# Mutating a nanobody against a Pseudoalteromonas porin

The target was a porin from Pseudoalteromonas: MKALSLIGLLFYSGFSMANSHEVSVGFGEFLEIEDGFLGVQYRHYLTELENDGTPYGLQGYLQKSNNFSVGGFKNDDWHLYQADAEFFIGRDWRVAVDVTQFRDDSALFTATRDTIALVQVGRFVSENMQLGVTLIGERSEFDNYGVDERDTETAIAPFFRYTEIDNGVGWDVKMQKVAADIDFWQIHAGYYLAKNWQISASARLREDDFDQSVVELQTDYWFSSQSALKFGIGSALDDGGINTITLIYTQRF

The starting binder was a 120-residue nanobody (VHH): EVQLVESGGGLVQAGGSLRLSCAASGFLVRIMSMTWYRQAPGKEREWVAAINGGGSGEYADSVKGRFTISRDNSKNTVYLQMNSLKPEDTAVYYCNVLRIGADGTLELYWGQGTQVTVSS

This is the structural model for those sequences.
């Protein structure tokens, strides 16, 4: 009984038995430069998630639960902070916001911040299909011994998402085209083998140079309705080798 | 998306000099921290030099005092001035950058490289 952790006590029925909180801990590495990093994230679902036979990893989207998260990644040289929120408005609309900030920690009297904000507005045109647009803004700030420099850039990306799940099995496919100086596609295709198991692939495909495209393969396995492990590998198409790895543990309560 | 293009490589006699350029472009282009690596045939990539956002350079011991890294923010370009070149400096030189991609994730970007050959 003394071995029961405080986390275990929080999951007991006295805490509502609701699936409305998530904590994730992750590790990743850029293998080509042997640069490893660690991260943590907290997510809150404003409407409790129900175990209704739909995939655990997609319940927030399928049940249209408004949610937000905060988190970050770091190593000795940098920090990355992230916050996001997802809102389902009425029956037909979705708005998502993501803000990410990268900070270079290598110099005490010079500071570099790169902040990107994504605002996605989508409409459900059927039970299985969402169409919309992502608005992208990036602001770079640099302080060099009291001399401020900054730059702001924007872009727009029409997007498409198709989701069809039957008895915990099926597809979740996302696509968008970023319209910028160099156009590129972002594609994610997830397949749920069961409610507790997803295999997925992601790609960034450059229209001007397909060989510079990047792909990622992932598997997301839920040991229960509350605990999951996600593993991923990434590669550049012109290299053919493994360039990145990620490992993420998620605990829902 | 970020694109990195190295240029300025070539054949040079020992004791000579070359200036490499790494031009960055793409969606939301910026140089945060830029790093030069090199790879000789049959060897792993070796870190050479880095420039942070403040313009401060760091160097591997093997090139310290001979190489200088610099940046022109108006051209979104980083330079590697290589002086007193040795045959051991023969390699393909790559630049890279670590920055946020358009999907908000942290990504590592490489150029295609430029060949430097130092004859004895």
């Amino acid at each position: 009984m003394k071995a029961l952790s405080l986390i275990g006590l929080l999951f007991y029925s006295g805490f509502s038995m609701a699936n409305s909180h998530e904590v994730s801990v992750g590790f990743g590495e850029f293998l080509e430069i042997e640069d490893g990093f660690l991260g943590v994230q907290y997510r809150h679902y404003l409407t409790e998630l129900e175990n209704d036979g739909t995939p655990y990893g997609l319940q927030g989207y399928l049940q249209k639960s408004n949610n937000f998260s905060v988190g970050g990644f770091k190593n000795d040289d940098w920090h990355l902070y992230q916050a996001d929120a997802e809102f389902f408005i009425g029956r037909d609309w979705r708005v998502a916001v993501d803000v990410t900030q990268f900070r270079d920690d290598s110099a005490l009297f010079t500071a570099t911040r790169d902040t990107i904000a994504l605002v996605q507005v989508g409409r459900f045109v059927s039970e299985n299909m969402q169409l919309g647009v992502t608005l992208i803004g990036e602001r770079s700030e640099f302080d060099n011994y009291g001399v401020d420099e900054r730059d702001t850039e924007t872009a727009i990306a029409p997007f498409f998402r198709y989701t069809e799940i039957d008895n915990g099995v099926g597809w979740d496919v996302k696509m968008q085209k970023v319209a910028a100086d160099i156009d590129f596609w972002q594609i994610h295709a997830g397949y749920y083998l069961a409610k507790n198991w997803q295999i997925s692939a992601s790609a960034r495909l450059r229209e001007d140079d397909f060989d510079q495209s990047v792909v990622e393969l992932q598997t997301d396995y839920w040991f229960s309705s509350q605990s999951a492990l996600k593993f991923g590998i990434g590669s550049a198409l012109d290299d053919g080798g493994i360039n990145t790895i990620t490992l993420i543990y998620t605990q829902r309560f | 998306e970020v694109q990195l293009v190295e240029s300025g490589g070539g054949l040079v006699q020992a004791g000579g000099s070359l200036r490499l350029s790494c031009a960055a472009s793409g969606f939301l282009v910026r140089i945060m921290s830029m790093t030069w690596y090199r790879q000789a045939p049959g060897k792993e990539r070796e870190w050479v030099a880095a420039i942070n956002g403040g313009g401060s350079g760091e160097y591997a011991d093997s090139v310290k005092g001979r190489f200088t890294i610099s940046r022109d923010n108006s051209k979104n370009t980083v330079y590697l001035q290589m002086n007193s070149l040795k045959p051991e400096d023969t390699a393909v030189y790559y630049c890279n950058v670590l920055r946020i991609g358009a999907d908000g994730t942290l990504e590592l970007y490489w150029g295609q490289g430029t060949q430097v050959t130092v004859s004895s």

All structures and binding effects here were predicted by a model, and experiments might show something different. Numbering is sequential along each chain, and residues belong to the binder unless marked as the target's.

The nanobody lay mainly against the porin's strands. In CDR3, Leu98 and Leu106 rested on target Phe30, Trp78 and Phe102, and Leu108 on target Phe30 and Ile33. Ile100 sat against target Thr100, Phe102, Asp114 and Ile116, while Ala102 reached target Phe184. Salt bridges joined Arg99 to target Glu138 and Glu107 to target Arg204. In CDR1, Ser33 hydrogen-bonded to target Asp104, and the framework added contacts through Glu1, Gln3, Tyr37 and Trp110.

This design was the first baseline, the best so far against which each step was judged.

## Step 1: Tyrosine in place of Arg30 and Ser33, asparagine in place of Asp103

With tyrosines in place of Arg30 and Ser33 and asparagine in place of Asp103, predicted affinity was lower. Arg30 had lacked a stable partner, Ser33 had bonded to target Asp104, and Asp103 in CDR3 had grazed target Leu118, Gln186 and Arg204. The variant could not be placed reliably, so its contacts were unknown.

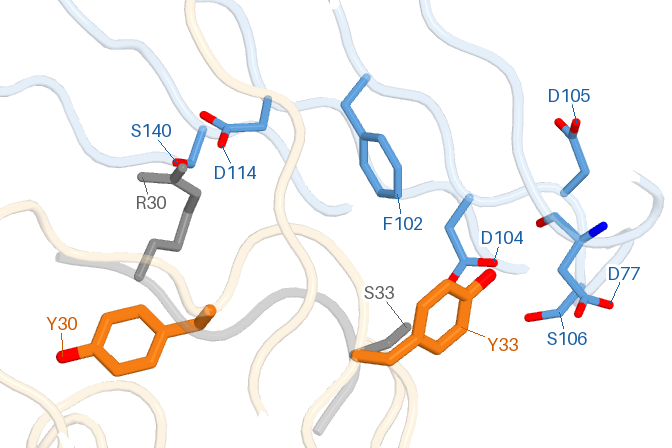
Tyrosines in place of Arg30 and Ser33, overlaid on the earlier pose near target Asp104 and Asp114, with old side chains gray, new ones orange and target residues blue. Throughout, dashed lines are the polar contacts of just the one model drawn; only those that persist from model to model count as bonds in the text.

## Step 2: Tyrosine in place of Ser33

Tyrosine in place of Ser33, on its own, underperformed in silico. Again no dependable pose emerged. A bulky ring probably could not reproduce the close hydrogen bond between the small serine and target Asp104.

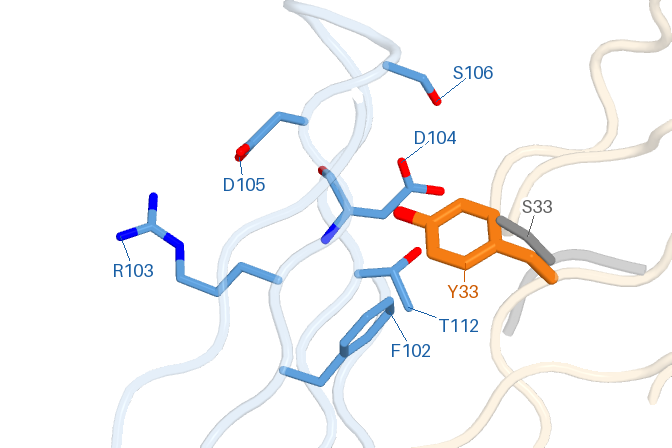
Tyrosine in place of Ser33, overlaid on the earlier pose beside target Asp104, Ser106 and Thr112.

## Step 3: Tyrosine in place of Arg30 and Leu108, leucine in place of Gly53

Tyrosines in place of Arg30 and Leu108, with leucine in place of Gly53, had a negative predicted effect. Leu108 had fitted against target Phe30 and Ile33, and Gly53 in CDR2 had skimmed target Phe142. Extra bulk may have been awkward at either site, but the pose was uncertain and no single mutation could be blamed.

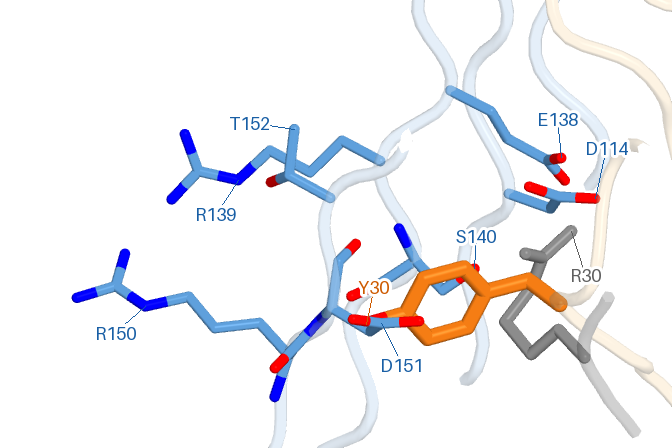
Tyrosine in place of Arg30, overlaid on the earlier pose near target Ser140, Arg150 and Asp151.

## Step 4: Leucine in place of Ile100

Predicted affinity was higher with leucine in place of Ile100. This CDR3 residue still lay against target Thr100, Phe102, Asp114 and Ile116, though no longer against target Gln101, so the contacts alone did not explain the gain. Leucine branches farther from the backbone than isoleucine, which may have eased its fit against the strands. Leu100 entered the baseline.

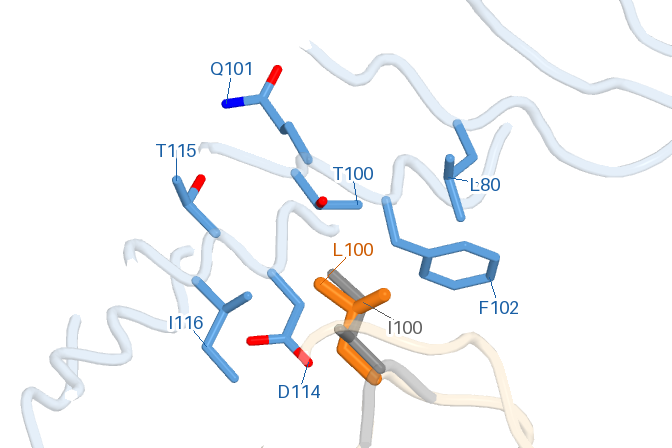
Leucine in place of Ile100, among target Thr100, Phe102, Asp114 and Ile116.

## Step 5: Lysine in place of Arg99

Lysine in place of Arg99 was expected to enhance affinity greatly. In the baseline, this CDR3 arginine had formed salt bridges with target Asp114 and Glu138. Lysine kept both and also packed against the aspartate. Leu100 gained a backbone hydrogen bond to target Asp114, and Ile31 gained contact with target Glu149.

Since the charge was unchanged, shape was the likelier cause: lysine's compact amine may have suited the acidic pair better than arginine's broad guanidinium group. Lys99 was carried forward.

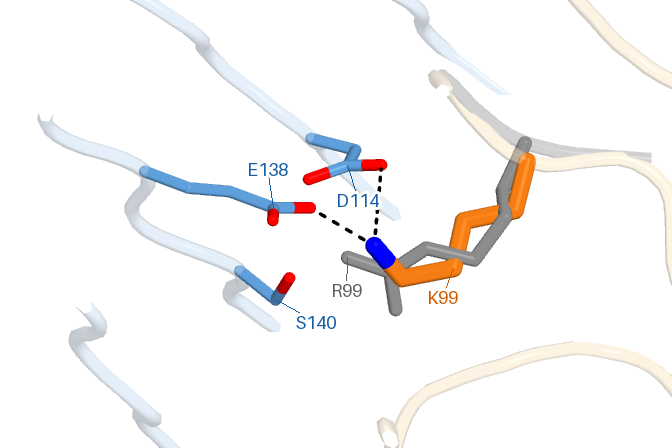
Lysine in place of Arg99, with target Asp114, Glu138 and Ser140.

## Step 6: Leucine in place of Gly54

The variant with leucine in place of Gly54 underperformed in silico. Where the CDR2 glycine had only brushed target Phe142, leucine lay against target Thr110, Phe142 and Asn144, and Leu100 picked up target Thr115. The added contacts did not account for the loss. Glycine permits backbone angles that other residues disfavor, and the loop may have needed them.

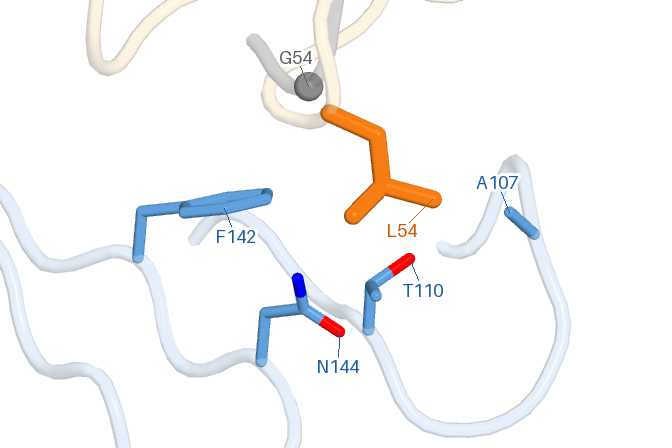
Leucine in place of Gly54, near target Thr110, Phe142 and Asn144.

## Step 7: Tyrosine in place of Ser33, with Lys99 and Leu100 present

On the updated baseline, tyrosine in place of Ser33 had a strongly negative predicted effect. The hydrogen bond to target Asp104 gave way to glancing contact with target Asp77 and Asp104, and the nanobody shifted.

Phe27 gained target Ala155 and Ala180, and Leu28 moved from target Asp151 to target Glu138. Ile31 lost its backbone hydrogen bond to target Thr112 and its contact with target Ser140. The rigid ring seemed to have levered CDR1 out of position.

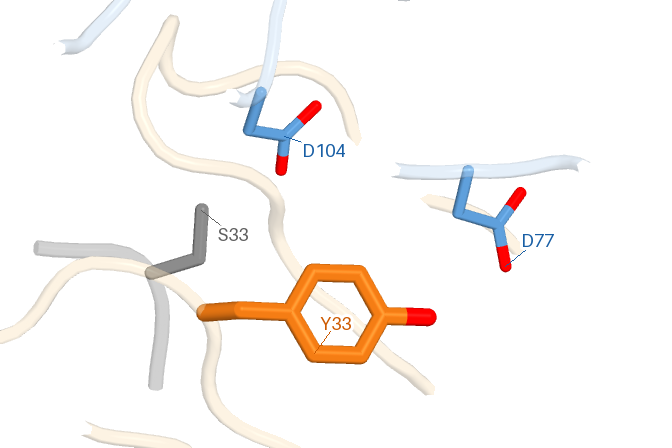
Tyrosine in place of Ser33, with target Asp77 and Asp104.

## Step 8: Proline in place of Leu28, isoleucine in place of Ala102, alanine in place of Leu108

Proline in place of Leu28, isoleucine in place of Ala102 and alanine in place of Leu108 were together expected to reduce affinity sharply. Leu28 had touched target Asp151, Ala102 target Phe184, and Leu108 target Phe30 and Ile33. With no trustworthy pose, explanations were tentative: proline may have distorted CDR1, or alanine may have left a hydrophobic patch uncovered.

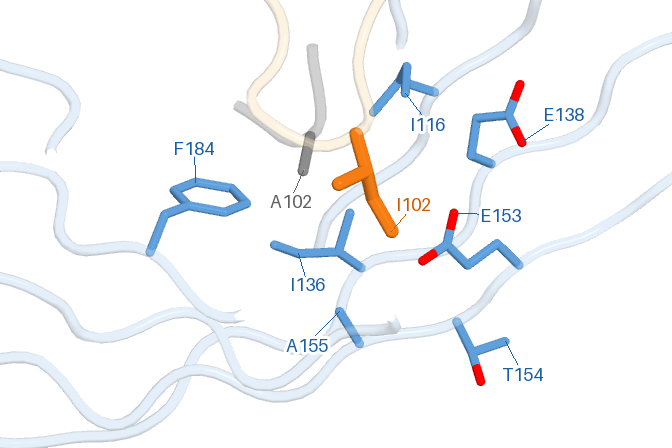
Isoleucine in place of Ala102, near target Ile136, Ala155 and Phe184.

## Step 9: Isoleucine in place of Ala102

By itself, isoleucine in place of Ala102 left predicted affinity essentially unchanged. It kept target Phe184 and reached target Ile136 and Ala155, while Leu100 regained target Gln101. The site apparently had room for a larger hydrophobic group, which pointed to the other mutations, or the combination, as the trouble in step 8. The baseline retained alanine.

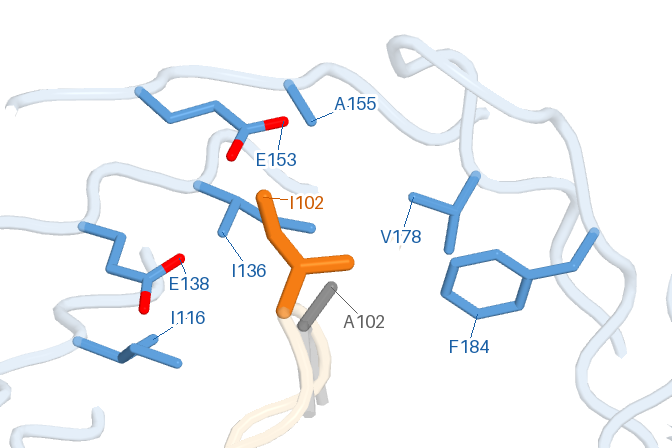
Isoleucine in place of Ala102, with target Ile136, Ala155, Val178 and Phe184.

## Step 10: Arginine in place of Lys99, isoleucine in place of Leu100, aspartate in place of Gly104

With arginine in place of Lys99, isoleucine in place of Leu100 and aspartate in place of Gly104, predicted affinity was much lower. No reliable pose was found. The step undid both accepted mutations around target Asp114 and added a charge where glycine had lightly touched target Thr100 and Ile116. A carboxylate may have been unwelcome beside that partly nonpolar surface, but its effect was not isolated.

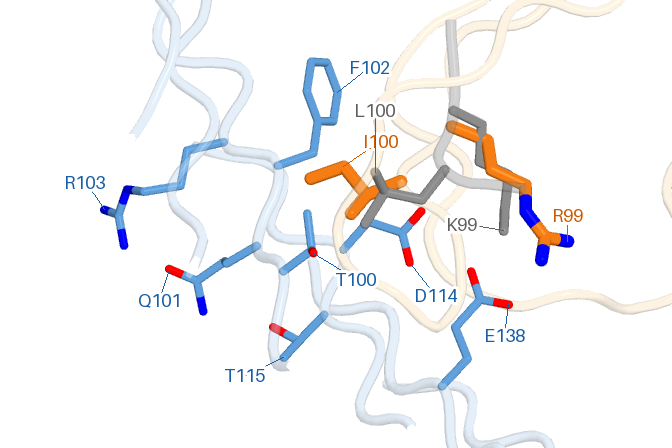
Arginine in place of Lys99 and isoleucine in place of Leu100, overlaid on the earlier pose near target Phe102, Asp114 and Glu138.

## Step 11: Methionine in place of Ser33

The predicted effect of methionine in place of Ser33 was neutral. The hydrogen bond disappeared, leaving faint contact with target Asp104, Ser106 and Thr112, and Leu100 gained target Thr115. The bond therefore seemed dispensable, and tyrosine's problem was more likely its rigid bulk, since a flexible methionine can bend aside. Serine stayed.

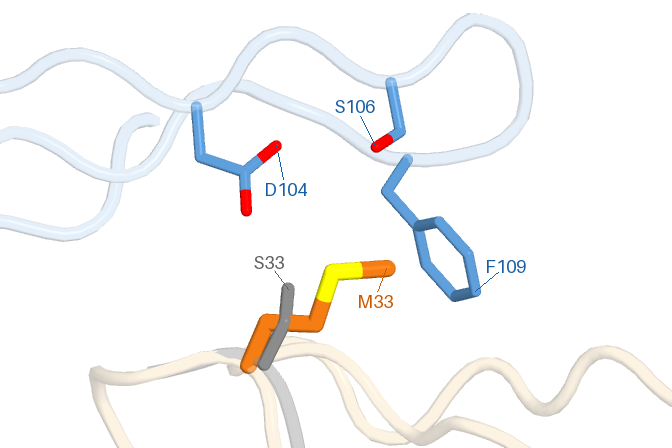
Methionine in place of Ser33, near target Asp104, Ser106 and Phe109.

## Step 12: Proline in place of Ile31

Proline in place of Ile31 was expected to reduce affinity. The CDR1 isoleucine had made a backbone hydrogen bond to target Thr112 and nestled among target Ser140, Glu141, Phe142, Glu149 and Arg150. Proline merely grazed target Ser140, and although Glu1 and Phe27 found new contacts, Leu100 lost its backbone bond to target Asp114. Proline's compact ring and missing amide hydrogen probably suited neither of the isoleucine's roles.

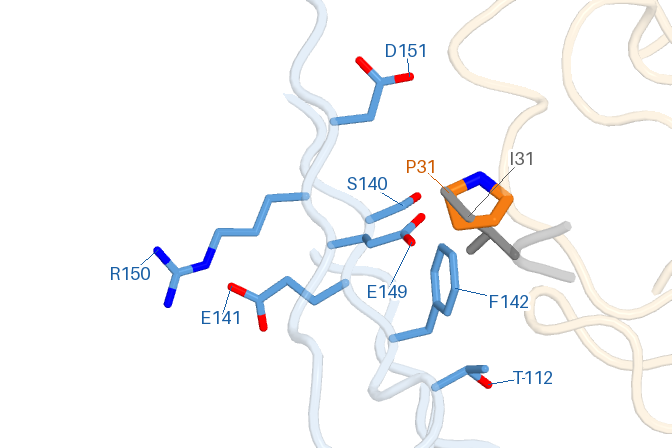
Proline in place of Ile31, with target Thr112, Ser140, Phe142 and Glu149.

## Step 13: Leucine in place of Asn96, Ala102 and Asp103

The design with leucines in place of Asn96, Ala102 and Asp103 outperformed the baseline in silico. Position 96 remained in marginal contact with target Ile33. Leu102 kept target Phe184 and added target Ile136 and Val178. Leu103 gave up a hydrogen bond to target Gln186 but lay against target Gln176, Val178, Phe184 and Gln186. Leu100 also regained target Gln101.

Covering this largely hydrophobic patch plausibly outweighed the lost bond, although no leucine was tested alone. All three CDR3 mutations joined the baseline.

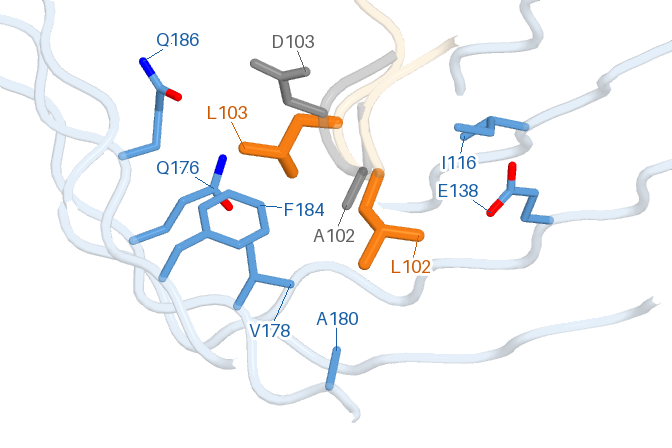
Leucines in place of Ala102 and Asp103, with target Gln176, Val178, Phe184 and Gln186.

## Step 14: Phenylalanine in place of Gly53

Phenylalanine in place of Gly53 lowered predicted affinity. Glycine had scarcely reached target Phe142, whereas the ring spread across target Asp104, Ala107, Thr110, Ala111, Thr112 and Phe142. Meanwhile Ile31 lost target Ser140, Glu149 and Arg150. The new CDR2 contacts apparently came at the expense of more useful ones in CDR1.

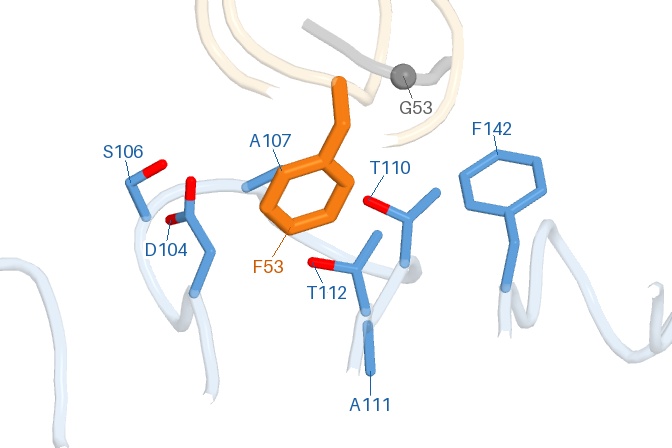
Phenylalanine in place of Gly53, among target Asp104, Thr110, Thr112 and Phe142.

## Step 15: Serine in place of Thr105

Serine in place of Thr105 performed about as well as the baseline in silico. Neither residue made a lasting contact with the target, so removing a methyl group from this part of CDR3 probably mattered little. Threonine was kept.

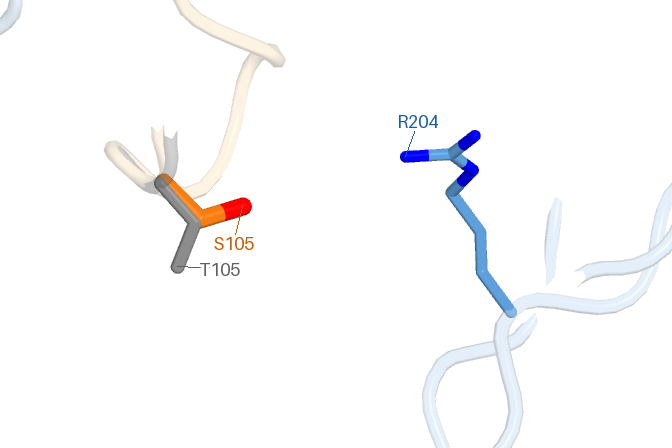
Serine in place of Thr105, with target Arg204.

## Step 16: Phenylalanine in place of Leu100

With phenylalanine in place of Leu100, the design underperformed in silico by a wide margin. The new residue kept all of leucine's partners and the backbone bond to target Asp114, but its neighbors changed. Lys99 no longer packed against that aspartate, and Leu106 traded target Trp78 and Leu80 for target Phe37. The larger side chain likely displaced other parts of CDR3.

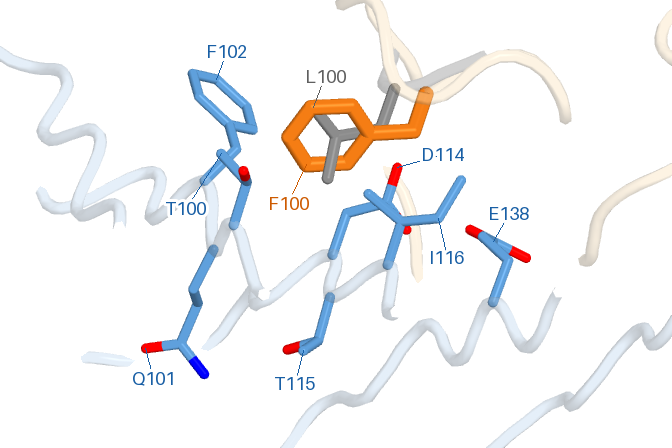
Phenylalanine in place of Leu100, among target Thr100, Phe102, Asp114 and Ile116.

## The resulting design

The best design came from step 13 and carried Leu96, Lys99, Leu100, Leu102 and Leu103. Its predicted affinity was much higher than that of the starting nanobody, and its interface was modelled with confidence.

Its sequence was: EVQLVESGGGLVQAGGSLRLSCAASGFLVRIMSMTWYRQAPGKEREWVAAINGGGSGEYADSVKGRFTISRDNSKNTVYLQMNSLKPEDTAVYYCLVLKLGLLGTLELYWGQGTQVTVSS

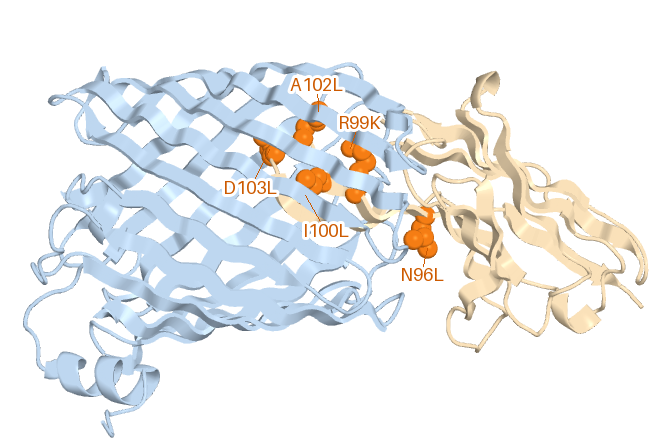
The whole final complex, with the target pale blue, the binder pale orange and side chains that differ from the start as orange spheres.

## What this porin wants from a binder

The predictions favored a leucine-rich CDR3 with well-placed charges. Leu98, Leu106 and Leu108 covered the hydrophobic surface around target Phe30, Trp78 and Phe102. Position 99 did best with lysine between target Asp114 and Glu138, and position 100 preferred leucine to isoleucine or phenylalanine. Leucines at 102 and 103, favored as a set with Leu96, covered the patch around target Val178 and Phe184.

Around this core, Glu107 paired with target Arg204, Trp110 held target Glu32 and Ile33, and Ile31 supplied both packing and a backbone hydrogen bond. Position 33 accepted a small serine or a flexible methionine.

The predictions argued against aromatic rings at 33 and 100, proline at 31, and large side chains in place of Gly53 or Gly54. Overall, they favored refining side-chain shape while preserving neighboring contacts, and gave no consistent reward for simply touching more of the porin.